# Tuning a nanobody against a Hymenobacter lipocalin-like protein

The starting design is a 113-residue nanobody aimed at a lipocalin-like domain-containing protein from Hymenobacter. All structures and effects here are computed predictions, assessed at the binding interface, and none is measured.

Target sequence: MPRTIYLFLLSLLVFCSACKKEKEEAKPAPALEGRWEYKSTTEYTYDANGKVVSQKESVNPDPYHMDITTTTLTYIDARTNQPESYPSNIKREGDILYFLPGTSTKGQILNLTEHTLTLRYDNRWGNPGAALLYAFDEHYVR

Starting nanobody: QVQLVESGGGLVQPGRSLRLSCAASGYSIRYFPAAWYRQAPGKQRELVASIFSSGNANYADSVKGRFTISRDNGKNTVYLQMNSLKPEDTAVYYCNVNAGNYWGQGTQVTVSS

The two are predicted to dock like this:
Amino acid sequence: MPRTIYLFLLSLLVFCSACKKEKEEAKPAPALEGRWEYKSTTEYTYDANGKVVSQKESVNPDPYHMDITTTTLTYIDARTNQPESYPSNIKREGDILYFLPGTSTKGQILNLTEHTLTLRYDNRWGNPGAALLYAFDEHYVR
Amino acid sequence: QVQLVESGGGLVQPGRSLRLSCAASGYSIRYFPAAWYRQAPGKQRELVASIFSSGNANYADSVKGRFTISRDNGKNTVYLQMNSLKPEDTAVYYCNVNAGNYWGQGTQVTVSS
């Protein structure tokens, strides 16, 4: 005995799988703002001619975060989540991060990606006329 | 409020010793390098000694072998041991920590016969 079964099949949607090449669009610059986890420090010392004479890697054993807003920078103990400093007032100009007031206390942004930040400081902190004697790079992730 | 307070200066004879202290309050120094600077009358401020958070220290040539910088992070304090003092060490001594725009008023060291 034949059983006639009517099946109503909805039509298969054919997706156009033509992969258009994505247009290369200008990516937004990575934000400096946010919470950064400290990872390590690179310490430099220099001779009178400005040549590096010592480069050492170190890790501060006390875990901390650096919280950056458009106008402030704060160090946070990572174990307690409590501030280890009052917020510093900051102003960014390009790859320079000023610690206000004035322009004599500053750091340099050496690297900024979505997930990494490197800040350089040196002995000319508050003493911009000094010869360069030491620097340090602080390495952060998020 | 953040403060850096230098102490331990004074008037001493050549060849004597002094120990300077720099006590910080309102933030922790343990994450940052610290340094001692000095300024004699009519001269620019100069770096005397620096110490990284790792404990690695650097010295101006004029004080190497005579001065020792140290830190005690538990006391939030930086020290400068000054031995074999000379008249040319006469200056106001300032400490700084590379964490913000904070400086103390300094402590006077006078080395005079």

Numbering runs sequentially along each chain, without an antibody scheme. The nanobody's CDR1 lies over target Y64, Y75 and the acidic D62, D77 and E84. CDR2 meets target E43, T45, Y134 and F136, while CDR3 reaches toward target T105 and W125. Each candidate makes swaps in the working design, the best nanobody so far, and is compared with it.

## 1. Y27F+S54W+N56S

In CDR1, Y27 rests on target S85. In CDR2, S54 and N56 hydrogen-bond to target E43. Are these swaps tolerated without loss of affinity?

Prediction: No, affinity falls sharply. No reliable binding pose emerges. A bulky tryptophan and a shortened side chain may disrupt the bonding to target E43.

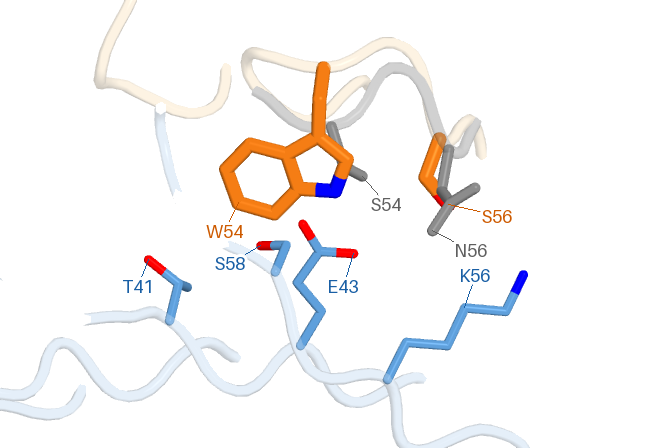
S54W+N56S, overlaid on the earlier pose near target E43, K56 and S58, with old side chains gray, new ones orange and target residues blue. Here and below, any dashes link polar atoms that lie close in one sampled model; some don't hold up in repeat predictions, and the text doesn't count them.

## 2. R30K+A57P

CDR1's R30 forms salt bridges with target D62, D77 and E84. CDR2's A57 has no lasting contact. Would you rate this pair positive, negative or null for affinity?

Prediction: Positive, most likely, and both swaps join the working design. K30 keeps the bridges to target D77 and E84, P57 stays off the target, and some CDR3 contacts disappear. The contacts do not explain the gain.

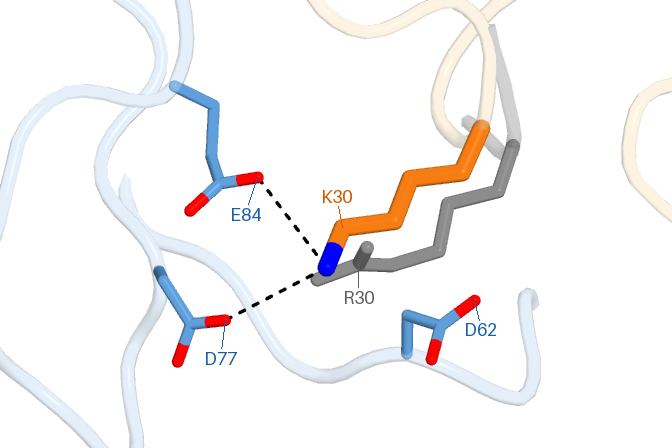
R30K beside target D62, D77 and E84.

## 3. K30D+N98V

K30 pairs with target D77 and E84, and CDR3's N98 leans on target W125. Real talk, are these swaps bad news for binding?

Prediction: Yes, binding suffers badly. V98 packs against target W125 and F136, but D30 loses the salt bridges and puts a negative charge near target D62. Repulsion is a likely contributor.

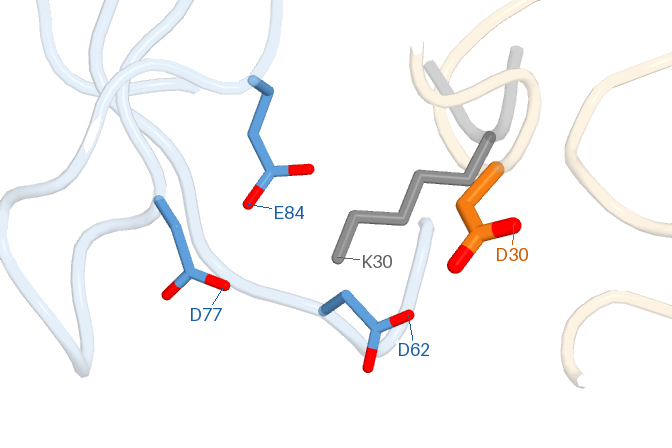
K30D beside target D62, D77 and E84.

## 4. F52L+S53T

In CDR2, F52 lies against target E43, Y134 and F136, while S53 grazes target N60 and P61. Does affinity survive these swaps?

Prediction: No, much of it is lost. L52 misses target F136, T53 makes no steady contact, and the pose shifts, breaking N56's bond to target E43. Leucine may fill this space less well than a flat ring.

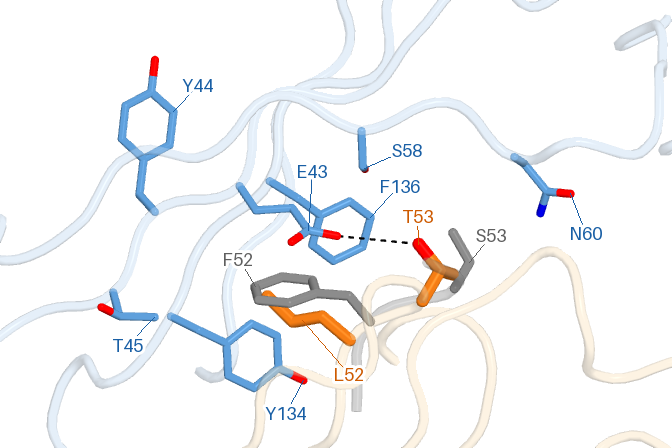
F52L+S53T near target E43, N60, Y134 and F136.

## 5. S28D+Y31T

In CDR1, S28 bonds backbone to backbone with target E84, and Y31 covers target D62, Y64, Y75 and E84. Positive, negative or null for affinity?

Prediction: Strongly negative, most likely. D28 sets a like charge beside target E84, T31 reaches only the target tyrosines, and K30 loses its bridge to target D77. Repulsion and thinner packing could both matter.

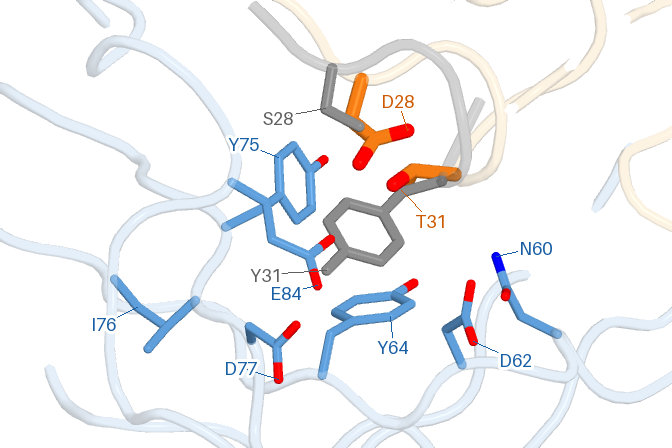
S28D+Y31T near target D62, Y64, Y75 and E84.

## 6. Y27N+F32H

CDR1's Y27 touches target S85, and F32 touches target Y75. Is replacing these aromatics bad news for binding?

Prediction: No, good news: binding rises, and both swaps are kept. N27 and H32 preserve those contacts, and N27 adds a hydrogen bond to the backbone of target Y86. That bond may help, though neither swap is tested alone.

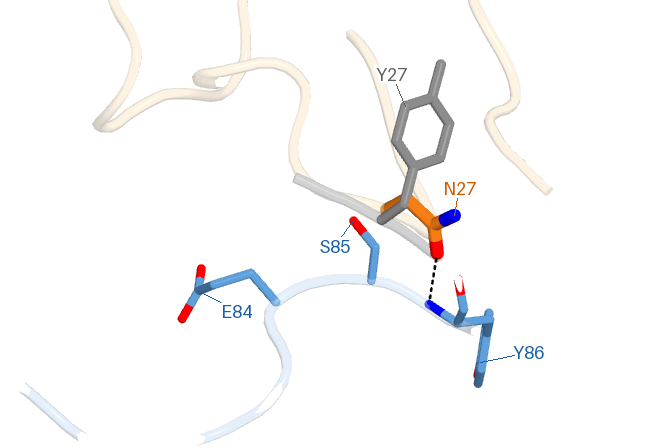
Y27N beside target E84, S85 and Y86.

## 7. F52R+A99V

F52 sits against target E43, Y134 and F136, and CDR3's A99 only brushes target W125. Are these swaps tolerated?

Prediction: No, affinity drops steeply. The nanobody finds no convincing placement. Arginine might pair with target E43, but it is probably a poor substitute for a ring against the target's aromatics.

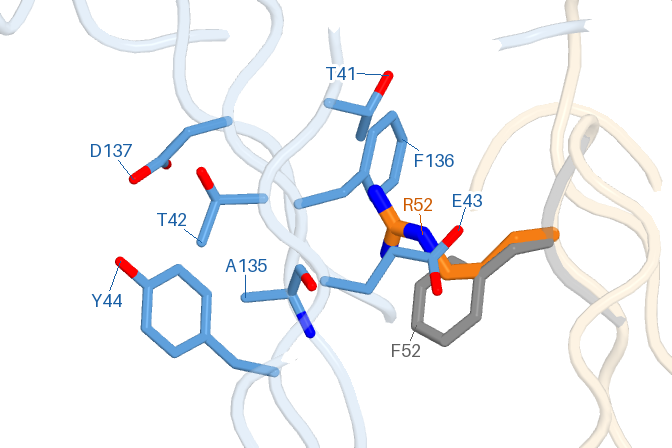
F52R, overlaid on the earlier pose near target E43 and F136.

## 8. Y31S+F52H

Y31 spans target D62, Y64, Y75 and E84, while F52 meets target E43, Y134 and F136. How would you rate the effect on affinity?

Prediction: Very negative, most likely. The pose is too uncertain to read contacts from. Smaller, more polar side chains may weaken both patches at once.

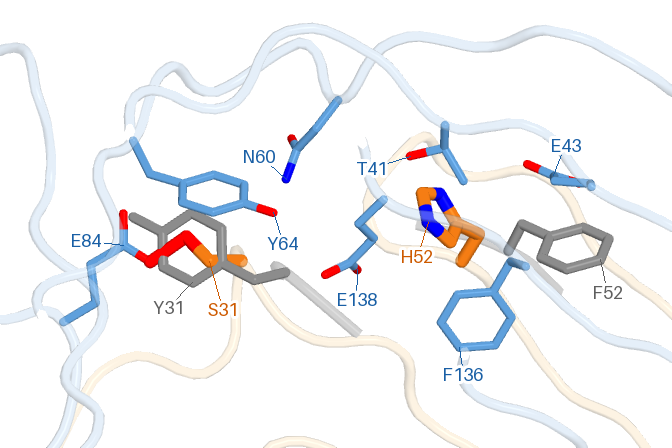
Y31S+F52H near target E43, Y64, E84 and F136.

## 9. Y31L+N56T

Y31's contacts include target D62, and N56 hydrogen-bonds to target E43. Honestly, do these swaps spell trouble for binding?

Prediction: Yes, binding suffers heavily. T56 bonds to target E43 and K56, but L31 no longer reaches target D62, and K30 trades its bridge to target D77 for one to D62. Hydrophobicity alone seems insufficient at position 31.

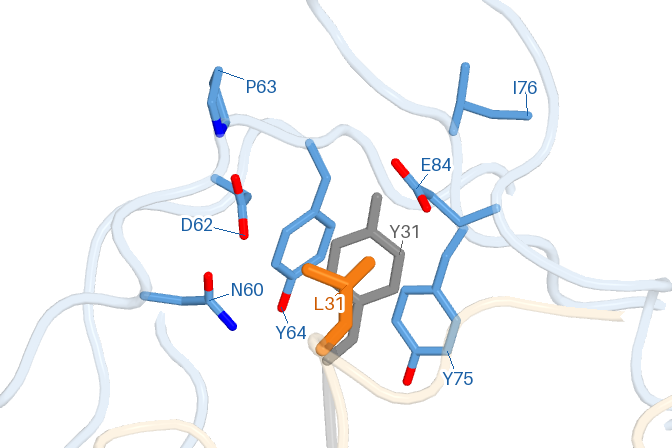
Y31L near target D62, Y64, Y75 and E84.

## 10. Y31R+G100P+N101R

Y31 lies amid the target's acidic patch. In CDR3, G100 skims target T105 and W125, and N101 rests on target G126. Can these swaps go in without costing affinity?

Prediction: No, affinity is lost. R31 bridges to target E84, R101 bonds to target T105, and P100 hardly engages. Meanwhile K30 loses its contacts with target N60, D62 and D77, so the new arginine may be competing with its neighbor.

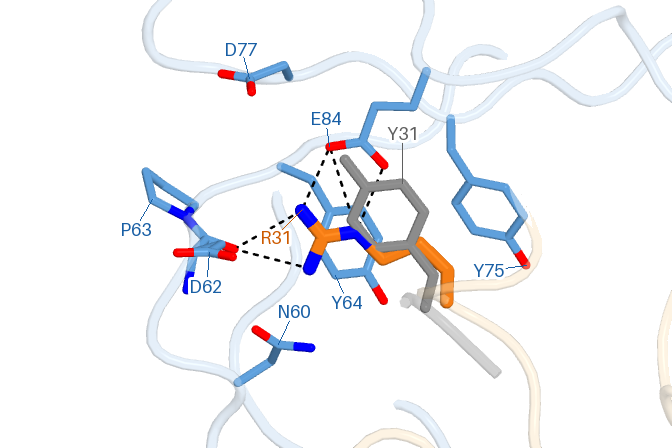
Y31R near target N60, D62, Y64, Y75 and E84.

## 11. N27W+N101S

N27 bonds to the backbone of target Y86, and N101 touches target G126. Is this pair positive, negative or null for affinity?

Prediction: Negative, most likely. W27 still rests on target S85 but lacks the hydrogen bond, and S101 only grazes target F99 and T105. Either loss could contribute.

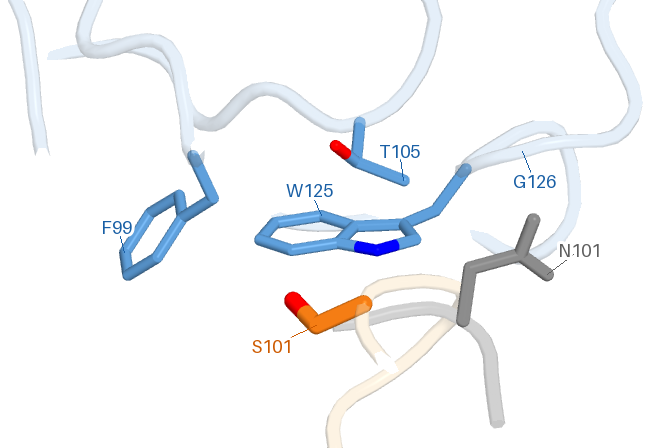
N101S near target F99, T105, W125 and G126.

## 12. F52L+S54I

F52 packs against target E43, Y134 and F136, and S54 bonds to that same glutamate. Is this bad news for binding?

Prediction: Yes, binding weakens greatly. No dependable pose is found. Isoleucine cannot replace serine's hydrogen bond, which may compound the loss of the ring.

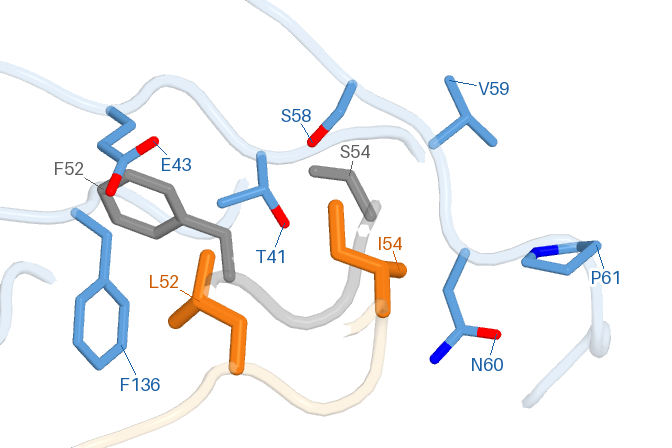
F52L+S54I near target E43, S58 and F136.

## 13. F52N+N101S

F52 lies between target E43, Y134 and F136, while N101 meets target G126. Does affinity hold up?

Prediction: No, it falls a long way. N52 bonds to target E43 and S58, but leaves target Y134, and the shifted pose separates S54 from target E43. Candidate 11 also carries N101S and loses less, which hints that F52N is costly.

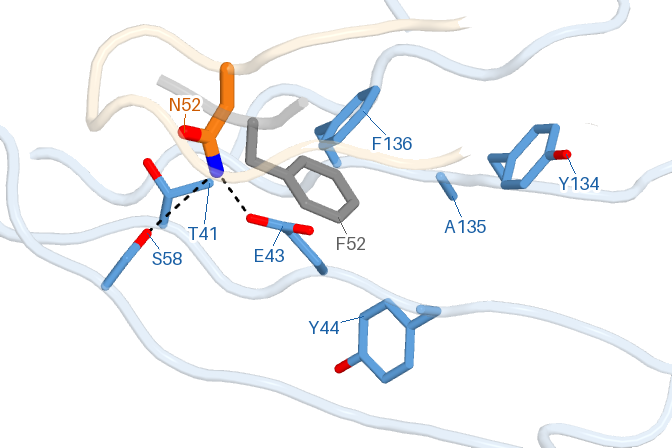
F52N near target E43, S58, Y134 and F136.

## 14. Y31F+N101L

Y31 contacts target D62, Y64, Y75 and E84, and N101 contacts target G126. What is your rating for affinity?

Prediction: Negative, most likely. F31 keeps tyrosine's contacts and adds target D77. L101 moves onto target F99 and T105, while N98 leaves target W125. These contacts offer no clear explanation.

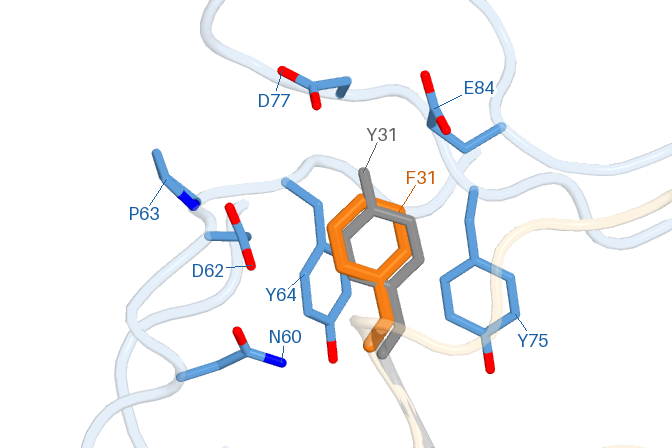
Y31F near target D62, Y64, Y75, D77 and E84.

## 15. S50K+S53R

In CDR2, S50 sits against target Y134, and S53 now bonds to target N60. Real talk, do these swaps hurt binding?

Prediction: Yes, severely. The complex has no trustworthy pose. Long, charged side chains may not fit where the serines sit.

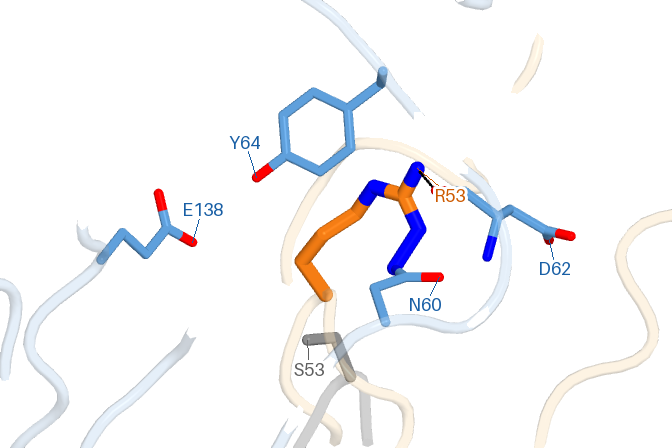
S53R near target N60, D62, Y64 and E138.

## 16. N98E+G100L

N98 bonds to the backbone of target D122 and packs against target W125 and F136. G100 lightly touches target T105 and W125. Are these swaps tolerated?

Prediction: No, affinity declines. E98 exchanges those contacts for a bond to target Y134, and L100 finds no steady partner. Unlike asparagine, charged glutamate cannot donate a hydrogen bond to a backbone carbonyl, which may matter.

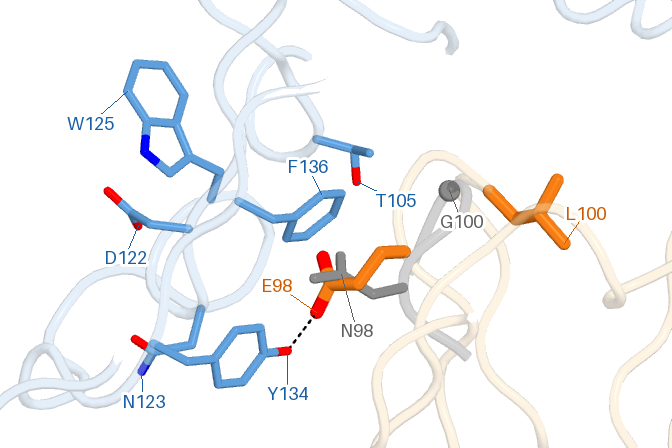
N98E+G100L near target D122, W125, Y134 and F136.

## 17. P33L+N58L+A99V

CDR1's P33 touches target F136, CDR2's N58 touches target T45, and A99 brushes target W125. Positive, negative or null for affinity?

Prediction: Positive, most likely, and all three swaps carry forward. L33 adds target Y134, L58 adds target L133 and Y134, and V99 packs against target F99 and Y121. Broader hydrophobic packing probably helps, although no single swap can take the credit. A99V's presence here also casts suspicion on F52R in candidate 7.

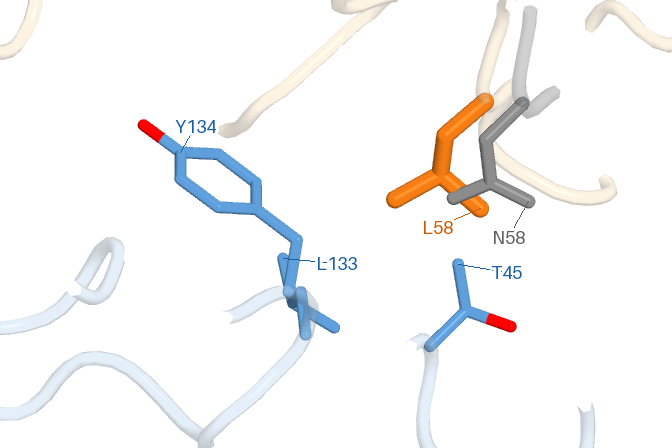
N58L beside target T45, L133 and Y134.

## 18. G26L+Y31F+S50I

In CDR1, G26 grazes target Y86, and Y31 covers target D62, Y64, Y75 and E84. S50 rests on target Y134. Are these swaps bad news for binding?

Prediction: Yes, binding suffers. L26 packs against target Y86, F31 adds target D77, and I50 adds target L132. However, L58 leaves target Y134 and N98 loses its bond to target D122, so the added bulk may displace useful contacts.

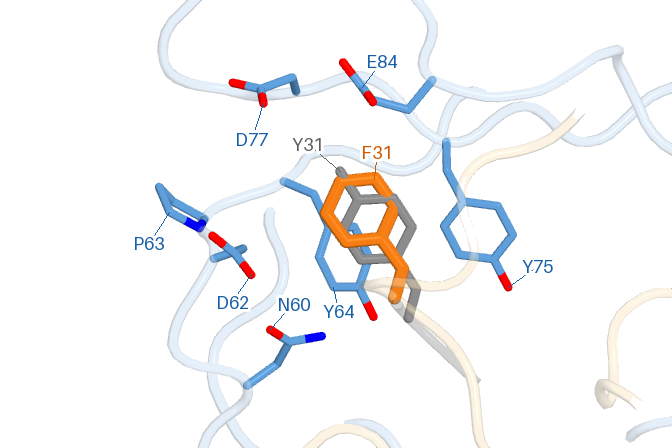
Y31F among target D62, Y64, Y75, D77 and E84.

## The resulting design

Candidate 17 is the best overall, carrying Y27N+R30K+F32H+P33L+A57P+N58L+A99V. It is predicted to bind far better than the start, with a confidently modelled interface.

Final nanobody: QVQLVESGGGLVQPGRSLRLSCAASGNSIKYHLAAWYRQAPGKQRELVASIFSSGNPLYADSVKGRFTISRDNGKNTVYLQMNSLKPEDTAVYYCNVNVGNYWGQGTQVTVSS

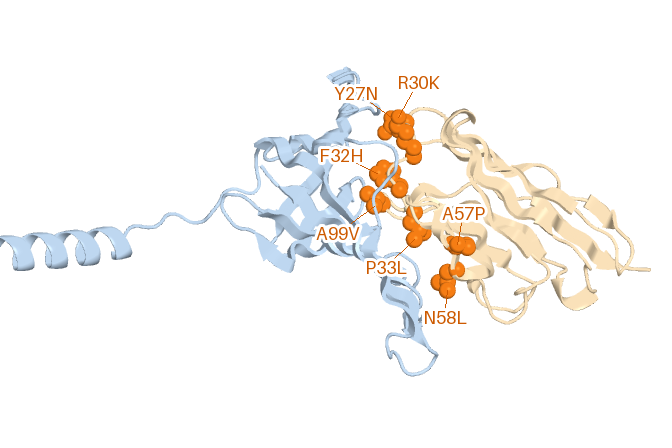
The final complex, with the target pale blue, the nanobody pale orange and side chains that differ from the start as orange spheres.

## What this target wants

Because swaps always come in groups, these preferences are inferences. In CDR1, the predictions favor a positive charge at 30 facing target D77 and E84, tyrosine at 31 across target Y64 and Y75, and asparagine at 27 bonding to the backbone of target Y86.

Around target Y134 and F136, they favor phenylalanine at nanobody position 52, supported by leucines at 33 and 58. Small polar side chains at 54 and 56 hold target E43. In CDR3, asparagine at 98 suits the backbone of target D122, and valine at 99 suits target F99 and Y121.

The predictions disfavor acidic residues at nanobody positions 28 and 30, and bulky ones at 50, 53 and 54. Every candidate replacing Y31 or F52 fares worse, so those rings are best left in place.